# Substitutions in a minibinder against a bacterial DUF721 domain-containing protein

The starting design is a 74-residue minibinder that lays its second and third helices against a helical surface of a bacterial DUF721 domain-containing protein.

Target sequence: MKGRYDYHMKADRLSGVIEAVIGSLGLTPKYHGWQVVTNWSDIVGQQVAKTATAIRFDNETLYVAVADDAWRQELVMQNDSILDKIHQYSYGRVVKRLRFVRGEKG

Starting design: MSEKEKELIREIKKLLKEFERMEKHVSADFKTEIRVVIGFIRSILEEGSSEEMMKKILKLLKKFIKFIEKEMDQ

A model of the two together, with the target as the first chain:
Amino acid sequence: MKGRYDYHMKADRLSGVIEAVIGSLGLTPKYHGWQVVTNWSDIVGQQVAKTATAIRFDNETLYVAVADDAWRQELVMQNDSILDKIHQYSYGRVVKRLRFVRGEKG
Amino acid sequence: MSEKEKELIREIKKLLKEFERMEKHVSADFKTEIRVVIGFIRSILEEGSSEEMMKKILKLLKKFIKFIEKEMDQ
Repeated sequence: MKGRYDYHMKADRLSGVIEAVIGSLGLTPKYHGWQVVTNWSDIVGQQVAKTATAIRFDNETLYVAVADDAWRQELVMQNDSILDKIHQYSYGRVVKRLRFVRGEKG
Repeated sequence: MSEKEKELIREIKKLLKEFERMEKHVSADFKTEIRVVIGFIRSILEEGSSEEMMKKILKLLKKFIKFIEKEMDQ
């Protein structure tokens, strides 16, 4: 009990300190957008992640590289569904728009 | 790149190395959080950072290293 509880409490404290320090430097949107990029496959699932790669976040827009034009058009049609998945994560609320760009698989 | 920017990058890389060393001595949950912050800083550096942003990165690294050192050296 103590060991597991202590680890959970310490991790929560560290996340809070990280958020506070990042926030004090005005970096919160950049950090949250980076978390979306880093956690992309967990957010959208393997089927989407193997055809599309989140490559960058800037100015509330997440850029997603897709090598195949047919897949790019399909994902554009799924825009709102993908945004809903992103918004299930606390840090994902910073993403207001998706841009599906042609690119080599990441 | 100016001499000031080169100096800032050297100091940032030094602090990142210290940060990575600290990872070896913390619990698994802290390792995850440290890796997340390291990745974030590296992503900013890869984008090409202004001098002002590099100064912010230095402040972030110093504050976080100080916090982790305090938690480790109980």

Binder F30, V37, L60, F64 and F67 line a hydrophobic strip formed by target L14, V17, I18, V21 and L25. Binder F40 sits beside target Y31 and W34, while binder E47 and E71 form salt bridges with target K30 and R13, respectively. All structures and binding changes come from a model's prediction of each variant's interface, not from measurement.

Each trial modifies the incumbent, the best design so far. Residues belong to the binder unless introduced as the target's.

1. V37->H + K59->R. V37 rests against target I18, and K59 against target L25. The pair is expected to reduce affinity sharply and is discarded. The binder can no longer be placed reliably, possibly because polar histidine suits the hydrophobic strip poorly.

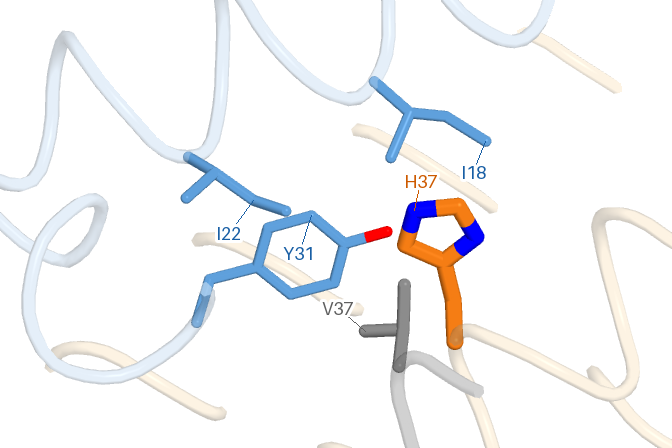
V37->H near target I18, I22 and Y31, with the old side chain gray, the new one orange and target residues blue. Throughout, dashed lines are the polar contacts of just the one model drawn; the description keeps to bonds found in a majority of the models.

2. F30->S + E33->A + L60->R. F30 contacts target K10, A11 and L14; E33 meets target L14, S15 and I18; L60 covers target V21 and L25. This set is expected to hurt and is dropped. S30 makes only glancing contact, A33 keeps just target L14, and R60 touches target L25 while hydrogen-bonding to target S24. Lost packing or a charge beside the strip could be responsible.

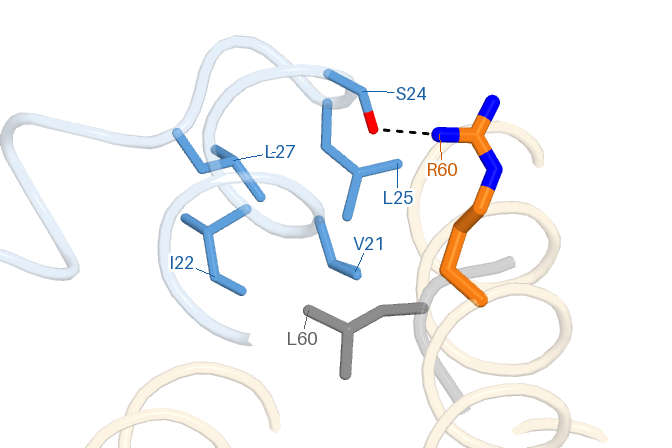
L60->R near target V21, I22, S24, L25 and L27.

3. E33->N + M53->L + K56->G. E33 lies against target L14, S15 and I18, M53 touches target L27, and K56 hydrogen-bonds to the backbone of target L25. Reduced affinity is expected, so the incumbent stays. N33 loses target S15, L53 keeps its contact, and G56 loses the hydrogen bond. Glycine may also loosen the third helix.

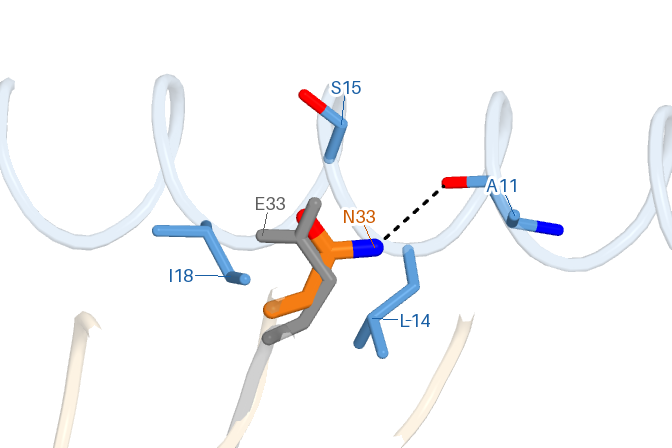
E33->N near target A11, L14, S15 and I18.

4. L60->D + F67->Y. L60 meets target V21 and L25, and F67 meets target L14 and V17. These substitutions are expected to hurt and are not kept. D60 trades target L25 for a hydrogen bond to target S24, and Y67 loses target L14. The new bond may not repay the cost of placing a carboxylate against nonpolar surface.

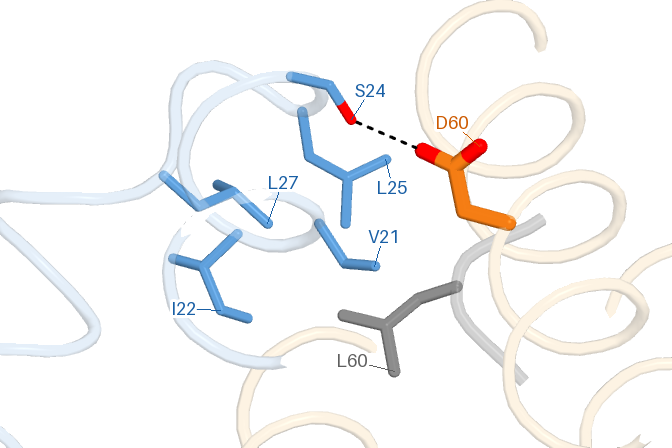
L60->D near target V21, I22, S24, L25 and L27.

5. F40->D + F67->L. F40 nestles among target I22, L27, K30, Y31 and W34, while F67 covers target L14 and V17. A large reduction in affinity is expected, and the incumbent stands. No dependable arrangement of the complex emerges. Burying a charge in the largely hydrophobic pocket around position 40 is a plausible cause.

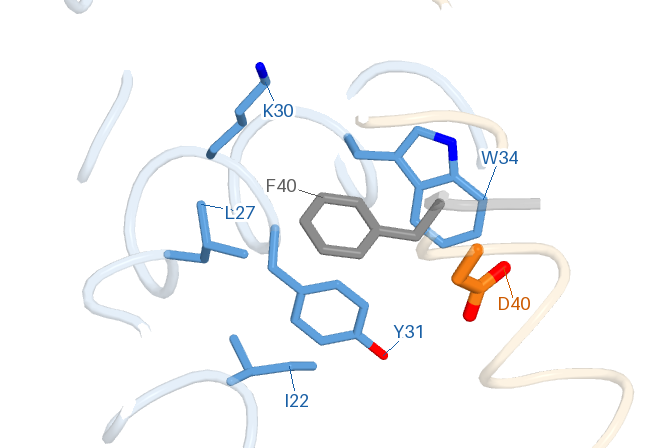
F40->D near target I22, L27, K30, Y31 and W34.

6. D29->L + G39->F. D29 touches target A11, and G39 grazes target W34. The pair is expected to hurt and is set aside. L29 shifts to target Y7, F39 leans on target W34, and E71 gains a salt bridge to target K10. These contacts do not explain the decline.

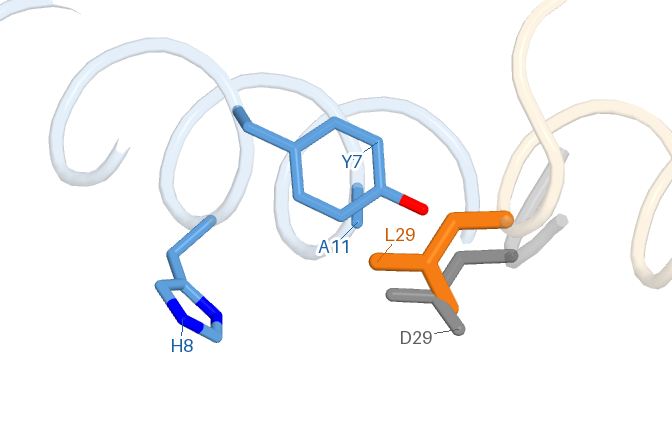
D29->L near target Y7, H8 and A11.

7. F40->L + F64->V. F40 contacts target I22, L27, K30, Y31 and W34, and F64 contacts target L14 and I18. Together the substitutions are expected to enhance affinity, and this variant becomes the incumbent. L40 retains target K30, Y31 and W34, and V64 retains target I18. E33 gains a hydrogen bond to target Y31, and V36 reaches target Q35. Smaller hydrophobic side chains may let the helices settle more comfortably.

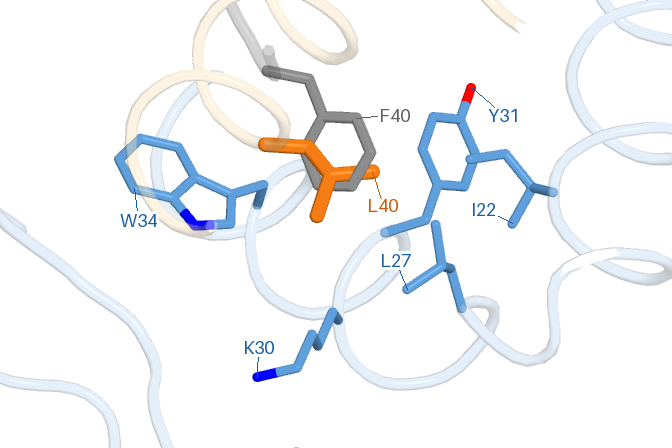
F40->L near target I22, L27, K30, Y31 and W34.

8. D29->E + R35->E + E71->A. D29 touches target A11, R35 skims target T38, and E71 contacts target K10 and pairs with target R13. Little change in affinity is expected, so the incumbent remains. Only the salt bridge disappears, suggesting that it contributes little.

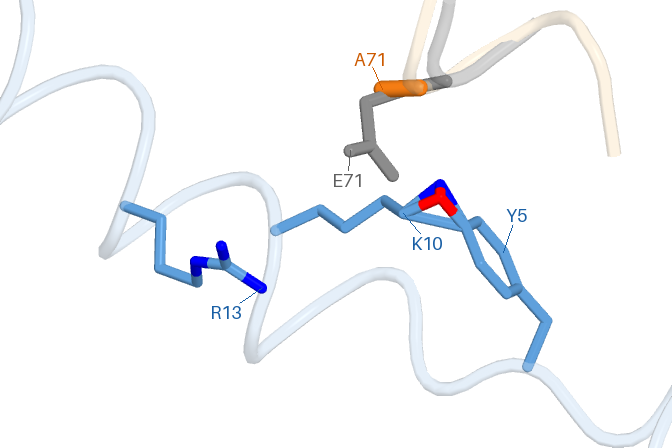
E71->A near target Y5, K10 and R13.

9. S43->F + K56->M. S43 rests on target W34, and K56 on target L25. The combination is expected to reduce affinity and is dropped. Both contacts persist and F43 reaches target D58, but E47 loses its salt bridge to target K30. The bulky ring may crowd this edge.

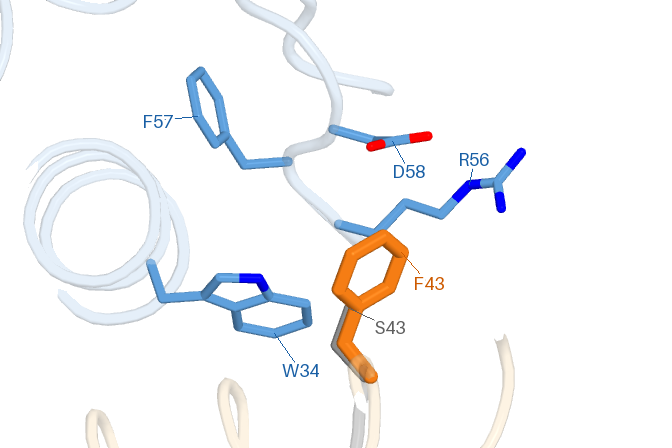
S43->F near target W34, R56, F57 and D58.

10. S27->Y + G39->F. S27, in a loop, touches target Y7, while G39 hardly reaches target W34. The pair is expected neither to help nor to hurt, and is not adopted. Y27 finds no stable partner, F39 lies against target W34, and E33 loses its bond to target Y31. Gains and losses may cancel.

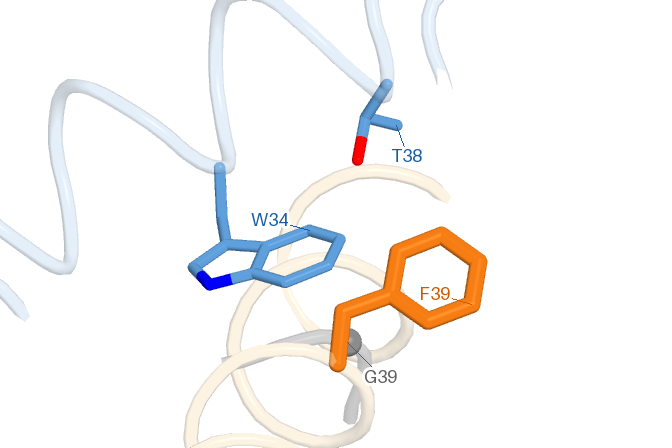
G39->F near target W34 and T38.

11. F30->I + L40->I. F30 covers target K10, A11 and L14, and L40 meets target K30, Y31 and W34. Affinity is expected to fall, leaving the incumbent in place. I30 only brushes target L14. I40 adds target I22, but M53 and V64 lose target L27 and I18, respectively. Beta-branched side chains may alter how the binder seats.

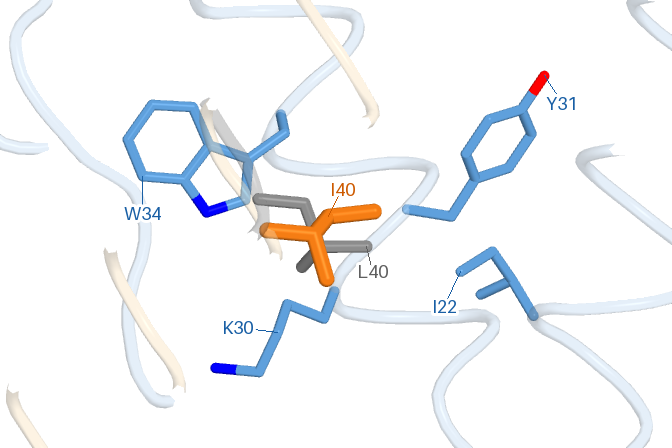
L40->I near target I22, K30, Y31 and W34.

12. L40->F + M53->K. L40 contacts target K30, Y31 and W34, and M53 contacts target L27. This pair is expected to hurt and is discarded. F40 regains target I22 and L27, but K53 approaches target K30, and E33 loses its bond to target Y31. Repulsion between the lysines, the restored bulk, or both may be responsible.

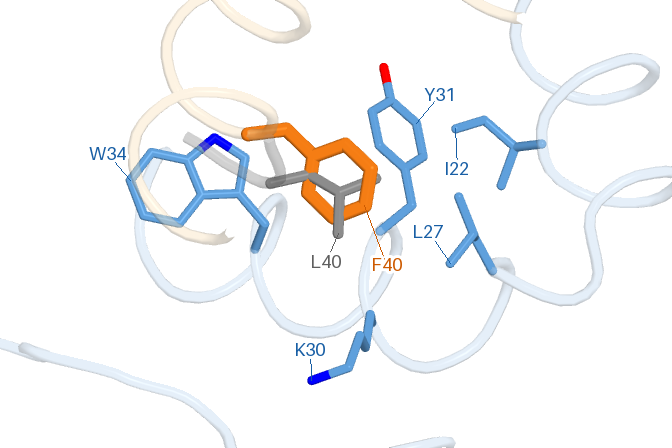
L40->F near target I22, L27, K30, Y31 and W34.

13. E33->K + S43->T + M53->K. E33 touches target S15 and hydrogen-bonds to target Y31; S43 and M53 meet target W34 and L27, respectively. The set is expected to hurt greatly, so the incumbent holds. K33 and T43 hydrogen-bond to target S15 and W34, respectively, yet K53 disengages, L40 loses target W34, and V64 loses target I18. The new bonds apparently cannot offset the disturbed packing.

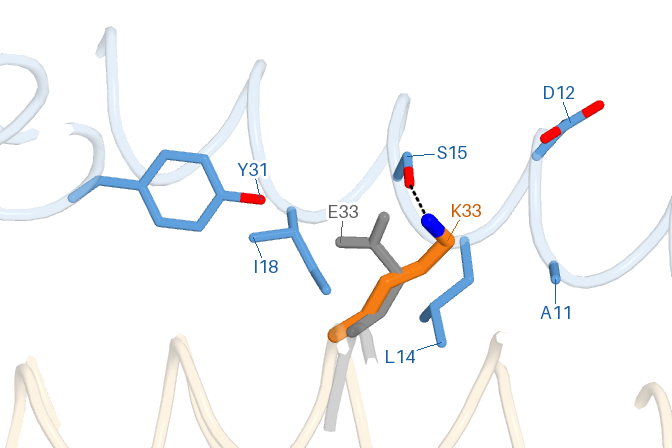
E33->K near target A11, D12, L14, S15, I18 and Y31.

14. E47->D + E71->V. E47 pairs with target K30 near the like-charged target D58, and E71 touches target K10 and pairs with target R13. Affinity is expected to stay about level, and the incumbent is retained. Both salt bridges vanish, as does the bond from E33 to target Y31, suggesting that none is essential.

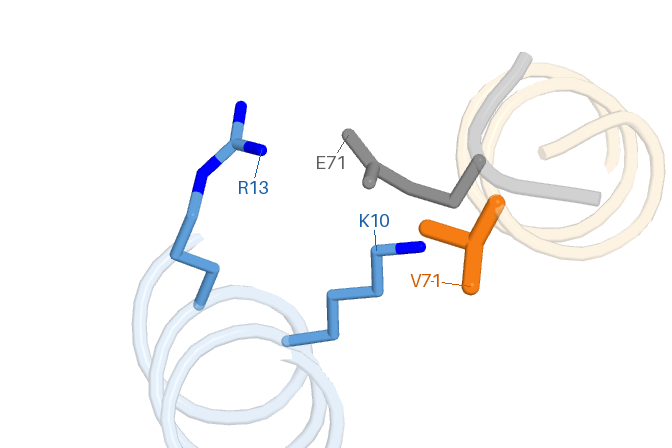
E71->V near target K10 and R13.

15. F30->D + V37->L + I68->T. F30 covers target K10, A11 and L14, V37 meets target I18, and I68 meets target L14. Enhanced affinity is expected, and all three are carried forward. D30 keeps only target L14, which T68 scarcely reaches, while L37 spans target I18 and I22. Leucine's longer reach may outweigh the peripheral losses, although its effect is not isolated.

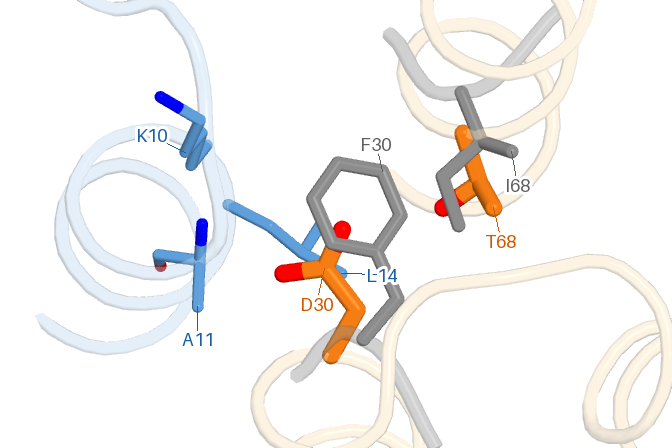
F30->D + I68->T near target K10, A11 and L14.

16. G39->N + L60->G. G39 grazes target W34, and L60 covers target V21 and L25. The pair is expected to help and joins the incumbent. G60 makes little contact, but N39 rests on target W34, S43 hydrogen-bonds to that tryptophan, and L40 reaches target L27. Removing bulk at position 60, without adding a charge as arginine and aspartate do, may let the second helix sit closer.

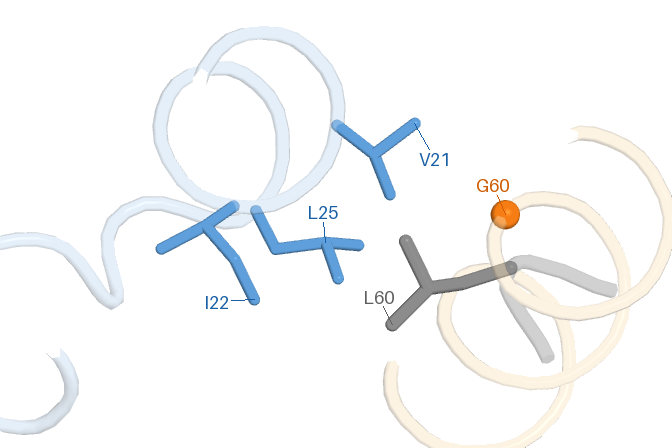
L60->G near target V21, I22 and L25.

17. R35->L + N39->S. R35 skims target T38, and N39 contacts target W34. No appreciable change in affinity is expected, and the incumbent stays. L35 has no lasting contact, while S39 still meets target W34, so either small polar residue seems acceptable there.

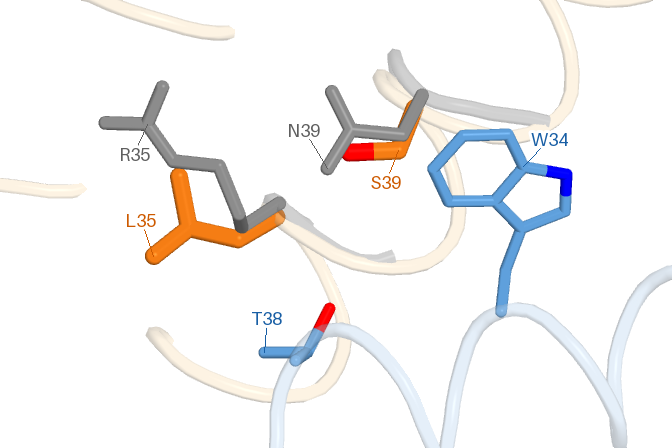
N39->S + R35->L near target W34 and T38.

The best design overall comes from trial 16 and carries F30->D + V37->L + G39->N + F40->L + L60->G + F64->V + I68->T. Together these are expected to enhance affinity greatly over the start, and the interface is predicted with confidence.

Final design: MSEKEKELIREIKKLLKEFERMEKHVSADDKTEIRVLINLIRSILEEGSSEEMMKKILKGLKKVIKFTEKEMDQ

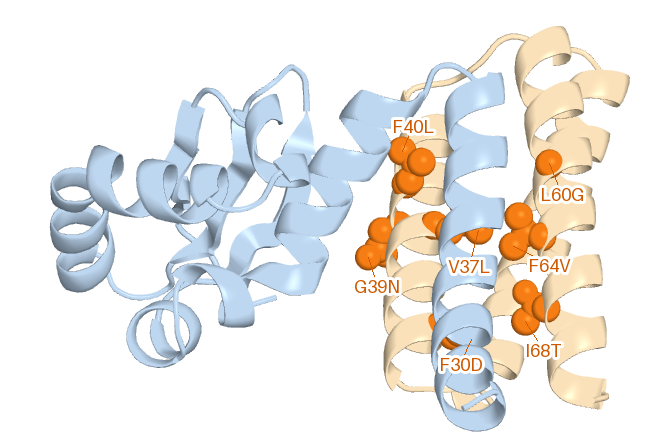
The final complex, with the target pale blue, the binder pale orange and side chains that differ from the start as orange spheres.

The predictions favor a hydrophobic center of moderately sized side chains: L37 and V64 against target I18 and its neighbors, and V36 and L40 against target Y31 and W34. F67 covers target L14 and V17. Around this center they favor glutamate at position 33, beside target S15 and Y31, and small polar residues at 39 and 43, beside target W34. Position 60 can do without a side chain, and the salt bridges from 47 and 71 appear dispensable.

The predictions disfavor histidine at 37, charged residues at 40 or 60, lysine at 33 or 53, and a bulky ring at 43. Because every trial combines substitutions, each of these preferences remains an inference.